# Mutating a nanobody against fatty acid-binding protein homolog 7

The target is fatty acid-binding protein homolog 7 from Rhabditomorpha.

Target sequence: MASMNDFIGRWKLVQTENFDEYMKEIGVGLITRKAAAHLKPILEIRLDGETWNFDQFSTFKNTKLSFKLGEEFVENSPDDRTYNSLFTFENGKLTHRQNKIKENHKSSVLTTWLENGKLIQTYQSGDVICRREWERE

Starting nanobody, numbered sequentially like the target: QVQLVESGGGLVQAGGSLRLSCAASGSLSSFSPAGWYRQAPGKERELVAAINLRSDGPYYADSVKGRFTISRDNAKNTVYLQMNSLKPEDTAVYYCAAELRGGSYEYWGQGTQVTVSS

The predicted pose of the binder on its target:
Amino acid sequence: MASMNDFIGRWKLVQTENFDEYMKEIGVGLITRKAAAHLKPILEIRLDGETWNFDQFSTFKNTKLSFKLGEEFVENSPDDRTYNSLFTFENGKLTHRQNKIKENHKSSVLTTWLENGKLIQTYQSGDVICRREWERE
Amino acid sequence: QVQLVESGGGLVQAGGSLRLSCAASGSLSSFSPAGWYRQAPGKERELVAAINLRSDGPYYADSVKGRFTISRDNAKNTVYLQMNSLKPEDTAVYYCAAELRGGSYEYWGQGTQVTVSS
């Protein structure tokens, strides 16, 4: 079983499936979705004390996310969607639950794990499932 | 009610330059991102460049990197596209677009023709 500390490092995106449909489902705007199809983001994962930092870098959009496992917090997306969010880690998988605060937003669940040296993520909202795969930089 | 109006298109020889302007009738600071699309005859509309209010860098399509520069002036409610080293394959109708912050609705201009002769 992988430890969550095995996630630490810098990761480059190498495979994406159904990301446009996921972004559309959760309400991301057209310009951002079209730009995102061409980005090659880097994900940097760090631990500082008990605080995890998931920072995503690209030429167009950077995001920073800090959290402690098991602690709910208010998460604001770059496109101004809001969530009550919770991260938990069990059986080698990190689960990020994004529970909508506003009626017109969509809830989402993101799952992250290691598989054959790659960092694998699935994003799900309703029936729409996206898969992304990352390799160490 | 917001309107986007493009200007600056025209006919130019290959290797030349043009600057497109997109004036917004409302406050441009209410929009992020904003961008330029183009559509050549018989082709699908493609995103050429985009810019947001954050400190992140702009997006450029691979076909225009190093030649085109997008910028915005929120005080003048205007988005610009500086197009240098123009090629015949840059010939298209160029459309300005912008999205309201916090929403998914986007506004479009009517388009401006750019024609690059060899």
């Amino acid at each position: 079983m992988a430890s969550m500390n095995d996630f630490i490092g810098r990761w480059k995106l190498v495979q994406t499936e159904n990301f446009d449909e996921y972004m559309k489902e959760i309400g991301v705007g057209l310009i951002t979705r079209k730009a995102a199809a061409h980005l090659k983001p880097i994900l940097e994962i760090r631990l500082d004390g008990e605080t995890w930092n998931f920072d995503q870098f690209s030429t167009f959009k950077n995001t920073k996310l800090s959290f402690k496992l098991g602690e709910e917090f208010v998460e604001n997306s770059p496109d101004d969607r809001t969530y009550n969010s919770l991260f938990t880690f069990e059986n080698g998988k990190l689960t990020h639950r994004q529970n909508k605060i506003k009626e017109n937003h969509k809830s989402s669940v993101l799952t992250t794990w290691l598989e054959n040296g790659k960092l694998i993520q699935t994003y799900q909202s309703g029936d729409v499932i996206c898969r992304r795969e990352w390799e160490r930089e | 009610q917001v309107q986007l109006v493009e200007s600056g298109g025209g006919l130019v020889q290959a290797g030349g330059s043009l600057r497109l302007s997109c004036a917004a009738s409302g406050s441009l600071s209410s929009f992020s991102p904003a961008g330029w699309y183009r559509q050549a005859p018989g082709k699908e509309r493609e995103l050429v460049a985009a810019i947001n209010l954050r400190s992140d860098g702009p997006y450029y399509a691979d076909s225009v990197k190093g030649r085109f520069t997008i910028s915005r002036d929120n005080a003048k409610n205007t988005v610009y596209l500086q197009m240098n080293s123009l090629k015949p394959e840059d010939t298209a109708v160029y459309y300005c677009a912008a999205e309201l912050r916090g929403g998914s609705y986007e506004y479009w201009g009517q388009g401006t023709q750019v024609t690059v002769s060899s």

All structures and binding outcomes here are a model's predictions, and none has been measured experimentally.

## E106F

With E106F, in the nanobody's CDR3, predicted affinity falls. The glutamate rests against target L30, and the phenylalanine reaches both L30 and I31. However, binder N52 loses its hydrogen bond to the backbone of target F60, a cost that may outweigh the added hydrophobic contact. The starting sequence remains the working design, the reference for each mutant until one improves on it.

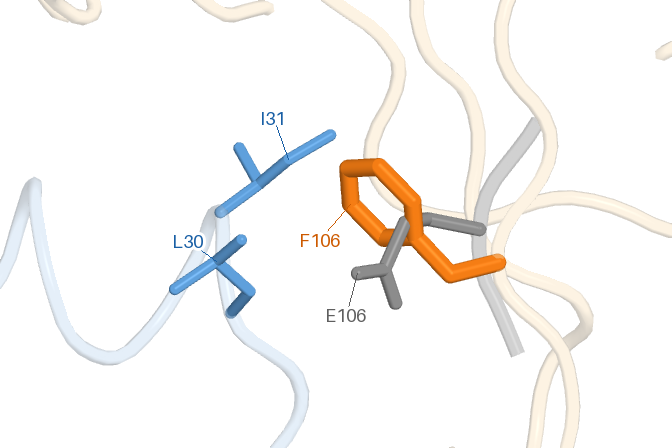
E106F beside target L30 and I31, with the old side chain gray, the new one orange and target residues blue. In every panel, a dashed line is a polar contact in that particular model; the text follows the consensus of the predictions, so the two can differ.

## E99I

E99I, also in CDR3, is expected to reduce affinity sharply. The glutamate lies against target G29 and I31 and hydrogen-bonds to the backbone of L30 and I31, where a helix begins. Exposed amides at the start of a helix suit a carboxylate. Isoleucine cannot accept their hydrogen bonds, which may be why the model finds no reliable placement for this mutant.

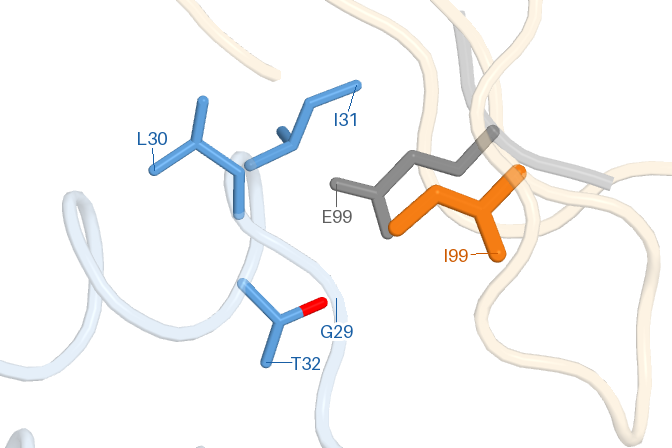
E99I near target G29, L30, I31 and T32.

## G35Y

Predicted affinity falls with G35Y in CDR1. Glycine only grazes target I31, whereas tyrosine presses against target I31, A35 and F60. The nanobody shifts, gaining a salt bridge from its E44 to target K34 but losing contacts made by its P33, L47 and D56. The ring seems to fit only by displacing the surrounding interface.

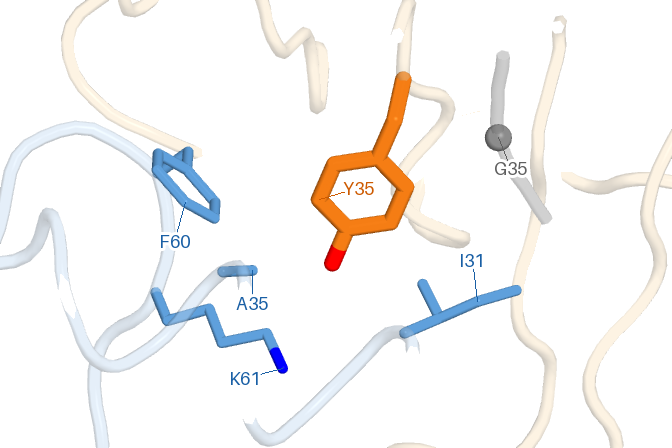
G35Y among target I31, A35, F60 and K61.

## D56K

The CDR2 mutant D56K is less likely to bind, by the model. Aspartate contacts target F60, K61 and N62 and hydrogen-bonds to both the backbone and side chain of N62. Lysine merely brushes F60, and binder N52 loses its hydrogen bond to that residue's backbone. A short acid probably suits the surroundings of target K61 better than another positive charge.

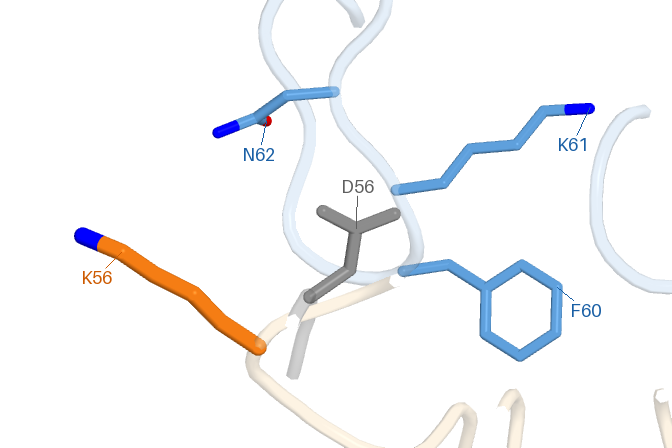
D56K beside target F60, K61 and N62.

## I51T + Y59T

Combining I51T + Y59T in CDR2 makes predicted affinity fall steeply. Binder I51 has little contact with target F60, while binder Y59 lies across target A35, H38 and F60. The mutant has no dependable modelled pose. Losing the broad aromatic surface could be responsible, as could disturbing the loop's support at position 51, and the pair cannot separate these causes.

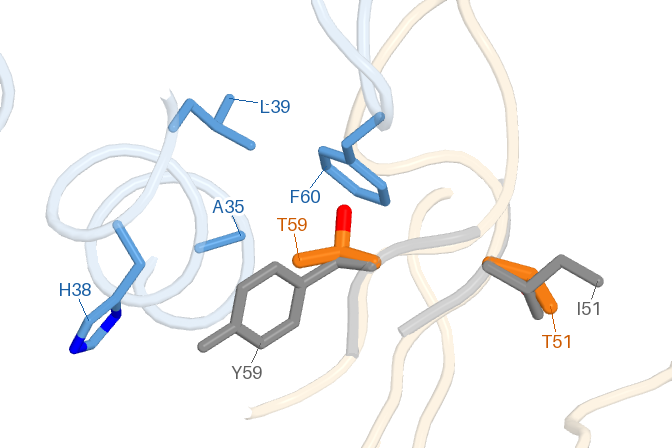
I51T + Y59T laid onto the earlier design's pose, near target A35, H38, L39 and F60.

## P33K

P33K in CDR1 is expected to reduce affinity. Lysine keeps proline's contact with target I31, adds F60 and hydrogen-bonds to T32. Meanwhile, binder N52 and D56 lose their hydrogen bonds to the target backbone at F60 and N62, respectively. The long side chain may be making its contacts at the expense of CDR2.

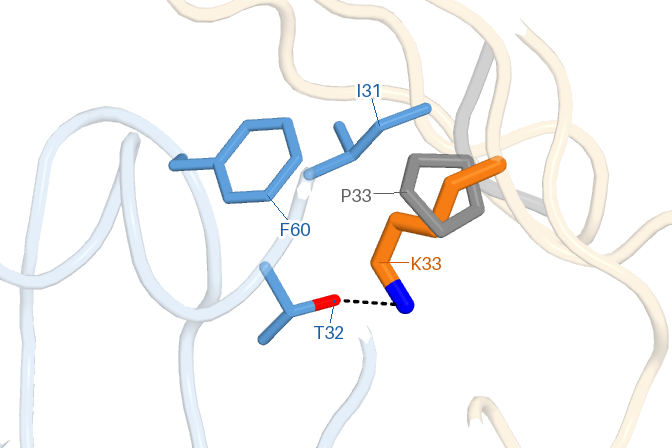
P33K with target I31, T32 and F60.

## E99W

By the model, E99W is far less likely to bind. The nanobody adopts a different pose, with tryptophan against target K34 and the glutamate's bonds to the L30 and I31 backbone gone. As with isoleucine, hydrophobic bulk appears a poor substitute for a hydrogen-bond acceptor here.

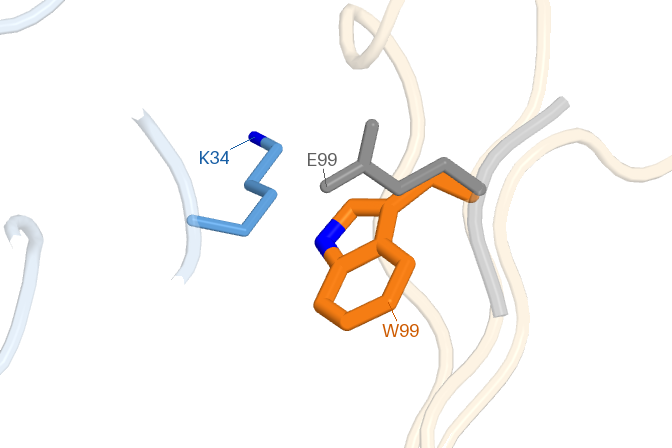
E99W near target K34, with the old binder laid onto the new pose.

## Y105S

Predicted affinity rises with Y105S in CDR3. Neither tyrosine nor serine touches the target consistently, so the effect is presumably indirect. Binder E99 gains hydrogen bonds to the backbone and side chain of target T32, and binder P33 reaches target F60, although binder D56 loses several contacts. Removing the ring may let CDR3 settle more closely onto the helix. Y105S joins the working design.

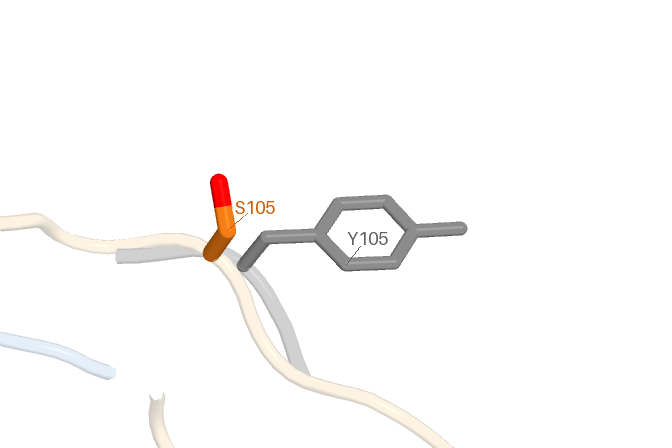
Y105S, with no target residue close enough to be drawn.

## S55G

Introducing S55G into CDR2 is expected to reduce affinity. Serine's faint contact with target F60 disappears, along with the newly gained contacts of binder E99 with target T32 and binder P33 with target F60. Glycine may loosen the loop, though the local contacts explain little.

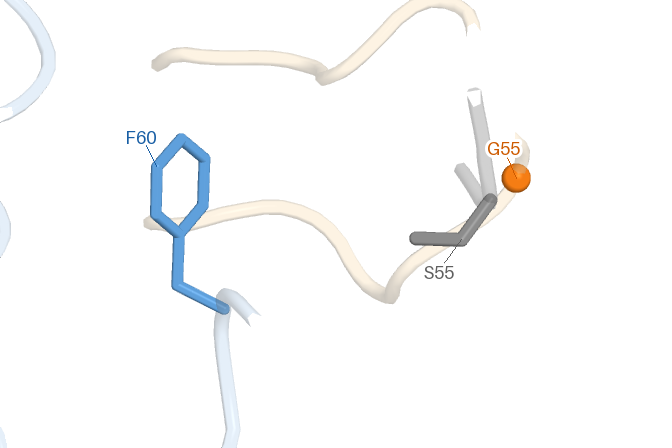
S55G near target F60.

## E99R

Reversing the CDR3 charge with E99R makes predicted affinity fall. Arginine still touches target G29 and forms a hydrogen bond to the G27 backbone, but gives up all of glutamate's bonds to L30, I31 and T32. As a donor, it is probably mismatched to backbone amides that need an acceptor.

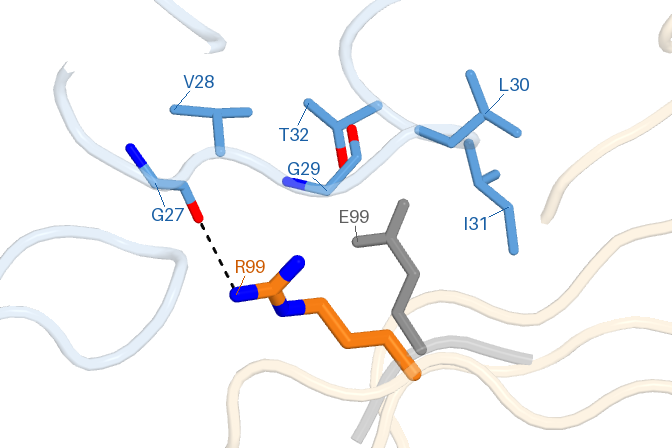
E99R beside the target stretch from G27 to T32.

## N52S

The model rates N52S, in CDR2, less likely to bind. Both side chains lie against target F60, but only asparagine hydrogen-bonds to its backbone. No other contact changes, which suggests that serine is simply too short to make a useful bond.

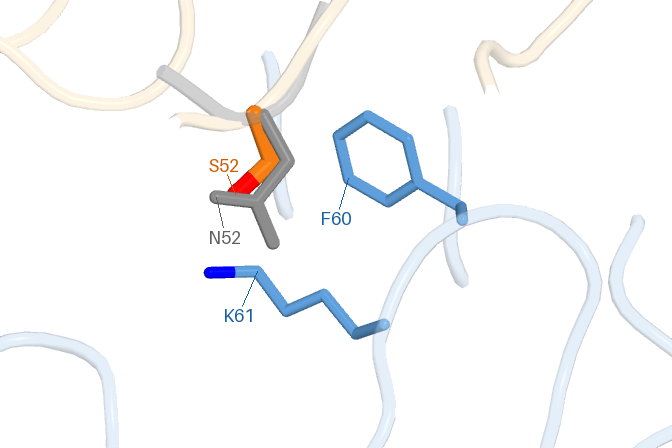
N52S next to target F60 and K61.

## R54F

For R54F in CDR2, predicted affinity falls. In the working design, arginine forms a salt bridge with target D80 and a hydrogen bond to the P78 backbone. Phenylalanine makes no lasting contact, and binder E99 also loses its bonds to target T32. This acidic patch appears to favor a long, positively charged donor.

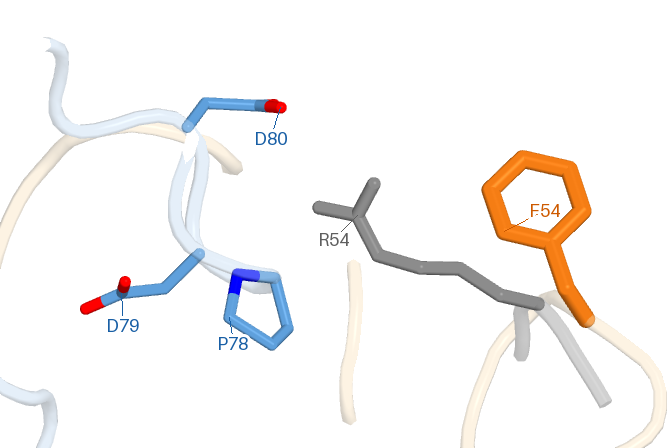
R54F by target P78, D79 and D80.

## A97G

A97G in CDR3 leaves predicted affinity about the same. Alanine and glycine both only skim target I31, which gains a contact from binder W108 and loses one from binder Y37. The methyl group seems to matter little, and the working design keeps alanine.

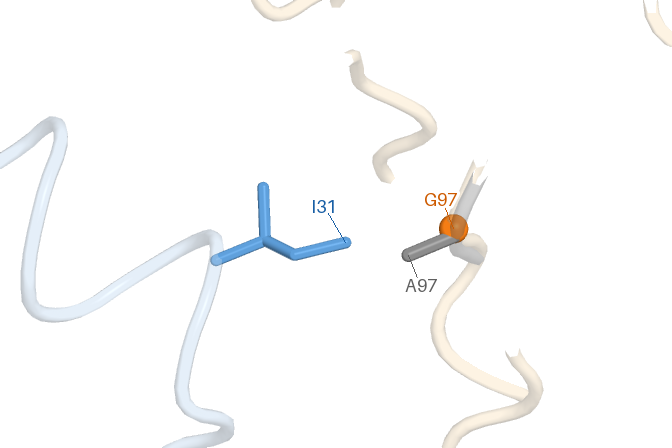
A97G near target I31.

## I51Y

A large reduction in affinity is expected from I51Y in CDR2. Tyrosine, like isoleucine, hardly meets target F60. The hydrogen bond to the F60 backbone passes from binder N52 to S55, and binder E99 loses its bonds to target T32. Isoleucine may hold the loop in shape, a role that would also fit the result for I51T + Y59T.

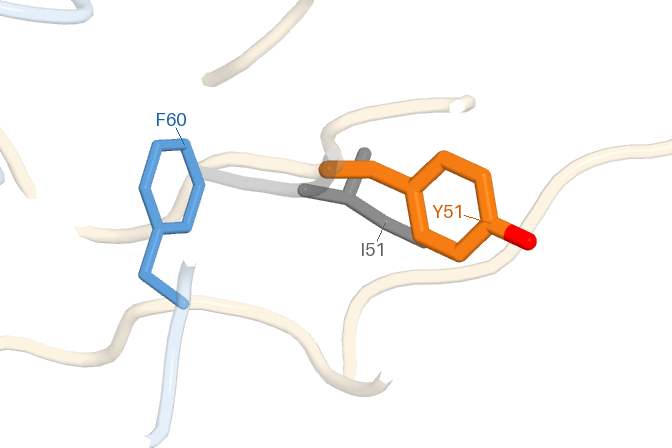
I51Y near target F60.

## P58Y

P58Y, in CDR2, is expected to enhance affinity. Proline has only glancing contact with target T59 and F60. Tyrosine rests against target T59, and its backbone hydrogen-bonds to both the backbone and side chain of that residue. Proline lacks an amide hydrogen and restricts the chain, so its removal may matter more than the new ring. Binder A50 and Y59 lose contact with target F60, but P58Y is carried into the working design.

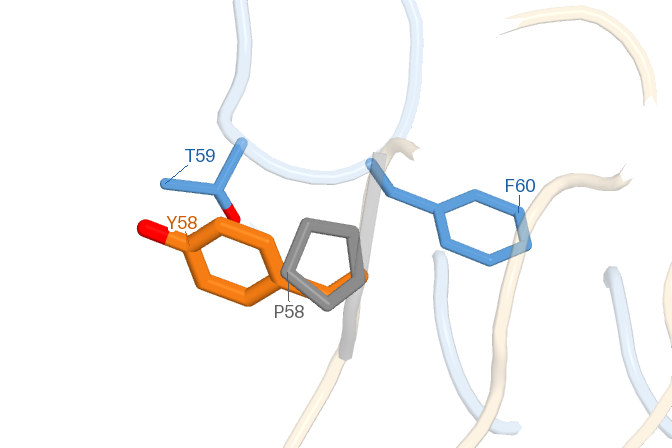
P58Y alongside target T59 and F60.

## P33A + Y58T

With P33A + Y58T, in CDR1 and CDR2, predicted affinity rises. Alanine keeps the contact with target I31 and gives up F60. Threonine retains the backbone-mediated bonds to target T59 and adds a backbone-to-backbone bond with F60, consistent with its liking for extended conformations. Binder Y37 loses contact with target I31, and binder G102 loses a hydrogen bond to target D80. Neither mutation can be credited alone, and both enter the working design.

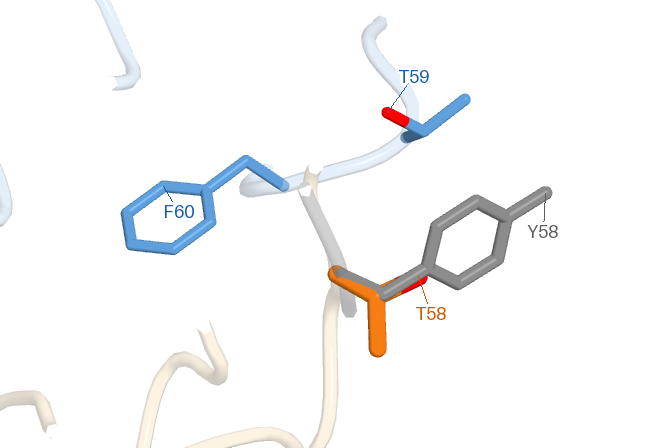
Y58T alongside target T59 and F60.

## E99G

Removing the CDR3 side chain with E99G is expected to reduce affinity. Glycine scarcely reaches target I31 and makes none of glutamate's hydrogen bonds. Binder E106 picks up a bond to the target L30 backbone, perhaps compensating in part. Every replacement at position 99 lacks the carboxylate, which supports its inferred role in capping the helix.

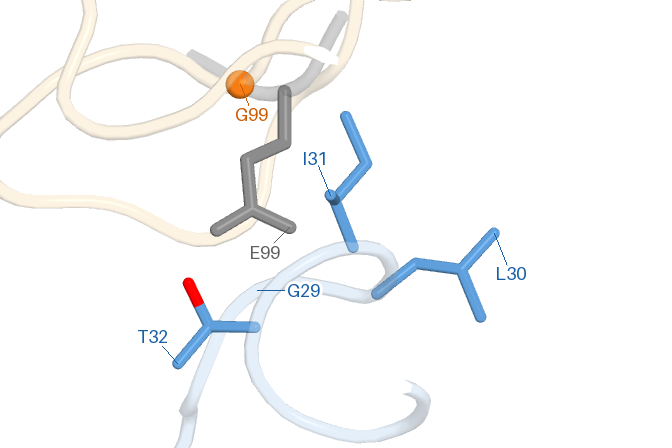
E99G near target G29, L30, I31 and T32.

## A34P + E106R

The mutant A34P + E106R, altered in CDR1 and CDR3, is much less likely to bind, by the model. Binder position 34 still grazes target I31, and position 106 still rests on target L30. Elsewhere, binder A33 and L47 lose contacts with the helix and binder T58 loses a bond to target T59, while binder S55 and Y59 gain contacts with target F60. Proline could distort the backbone, or arginine could be unwelcome near the helix's positive end, but the contacts do not settle the cause.

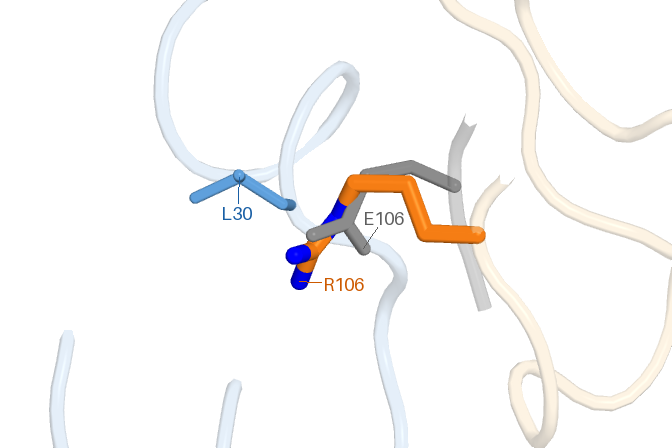
E106R beside target L30.

## The final design

The best design carries P33A + P58T + Y105S. Its predicted affinity is far higher than that of the starting nanobody, and its interface is modelled with confidence.

Final sequence: QVQLVESGGGLVQAGGSLRLSCAASGSLSSFSAAGWYRQAPGKERELVAAINLRSDGTYYADSVKGRFTISRDNAKNTVYLQMNSLKPEDTAVYYCAAELRGGSSEYWGQGTQVTVSS

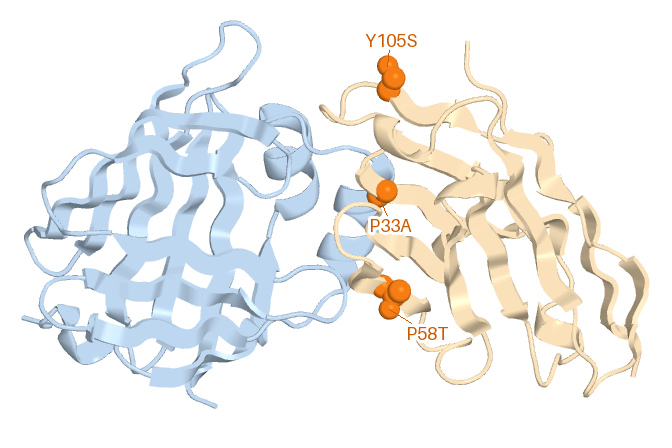
The final complex, with the target pale blue, the binder pale orange and side chains that differ from the start as orange spheres.

## What this target wants

The predictions favor glutamate at binder position 99, accepting hydrogen bonds from the target helix at L30, I31 and T32. Along target T59 and F60, they favor asparagine at binder position 52 and a residue such as threonine at 58 whose backbone is free to pair. Target D80 suits positive partners, supplied by binder R54 and the untested R101.

Around these polar anchors, binder A33 and A97 meet target I31, binder L47 and Y59 cover the helix at target K34, A35 and H38, and binder E106 rests on target L30. The model also prefers I51, S55, D56 and S105 in the binder to the alternatives tried.

The predictions argue against losing the carboxylate at binder position 99, replacing the isoleucine at 51, combining A34P with E106R, or placing large side chains at 33 and 35. Extra contacts tend to fare poorly when they cost established hydrogen bonds to the target backbone.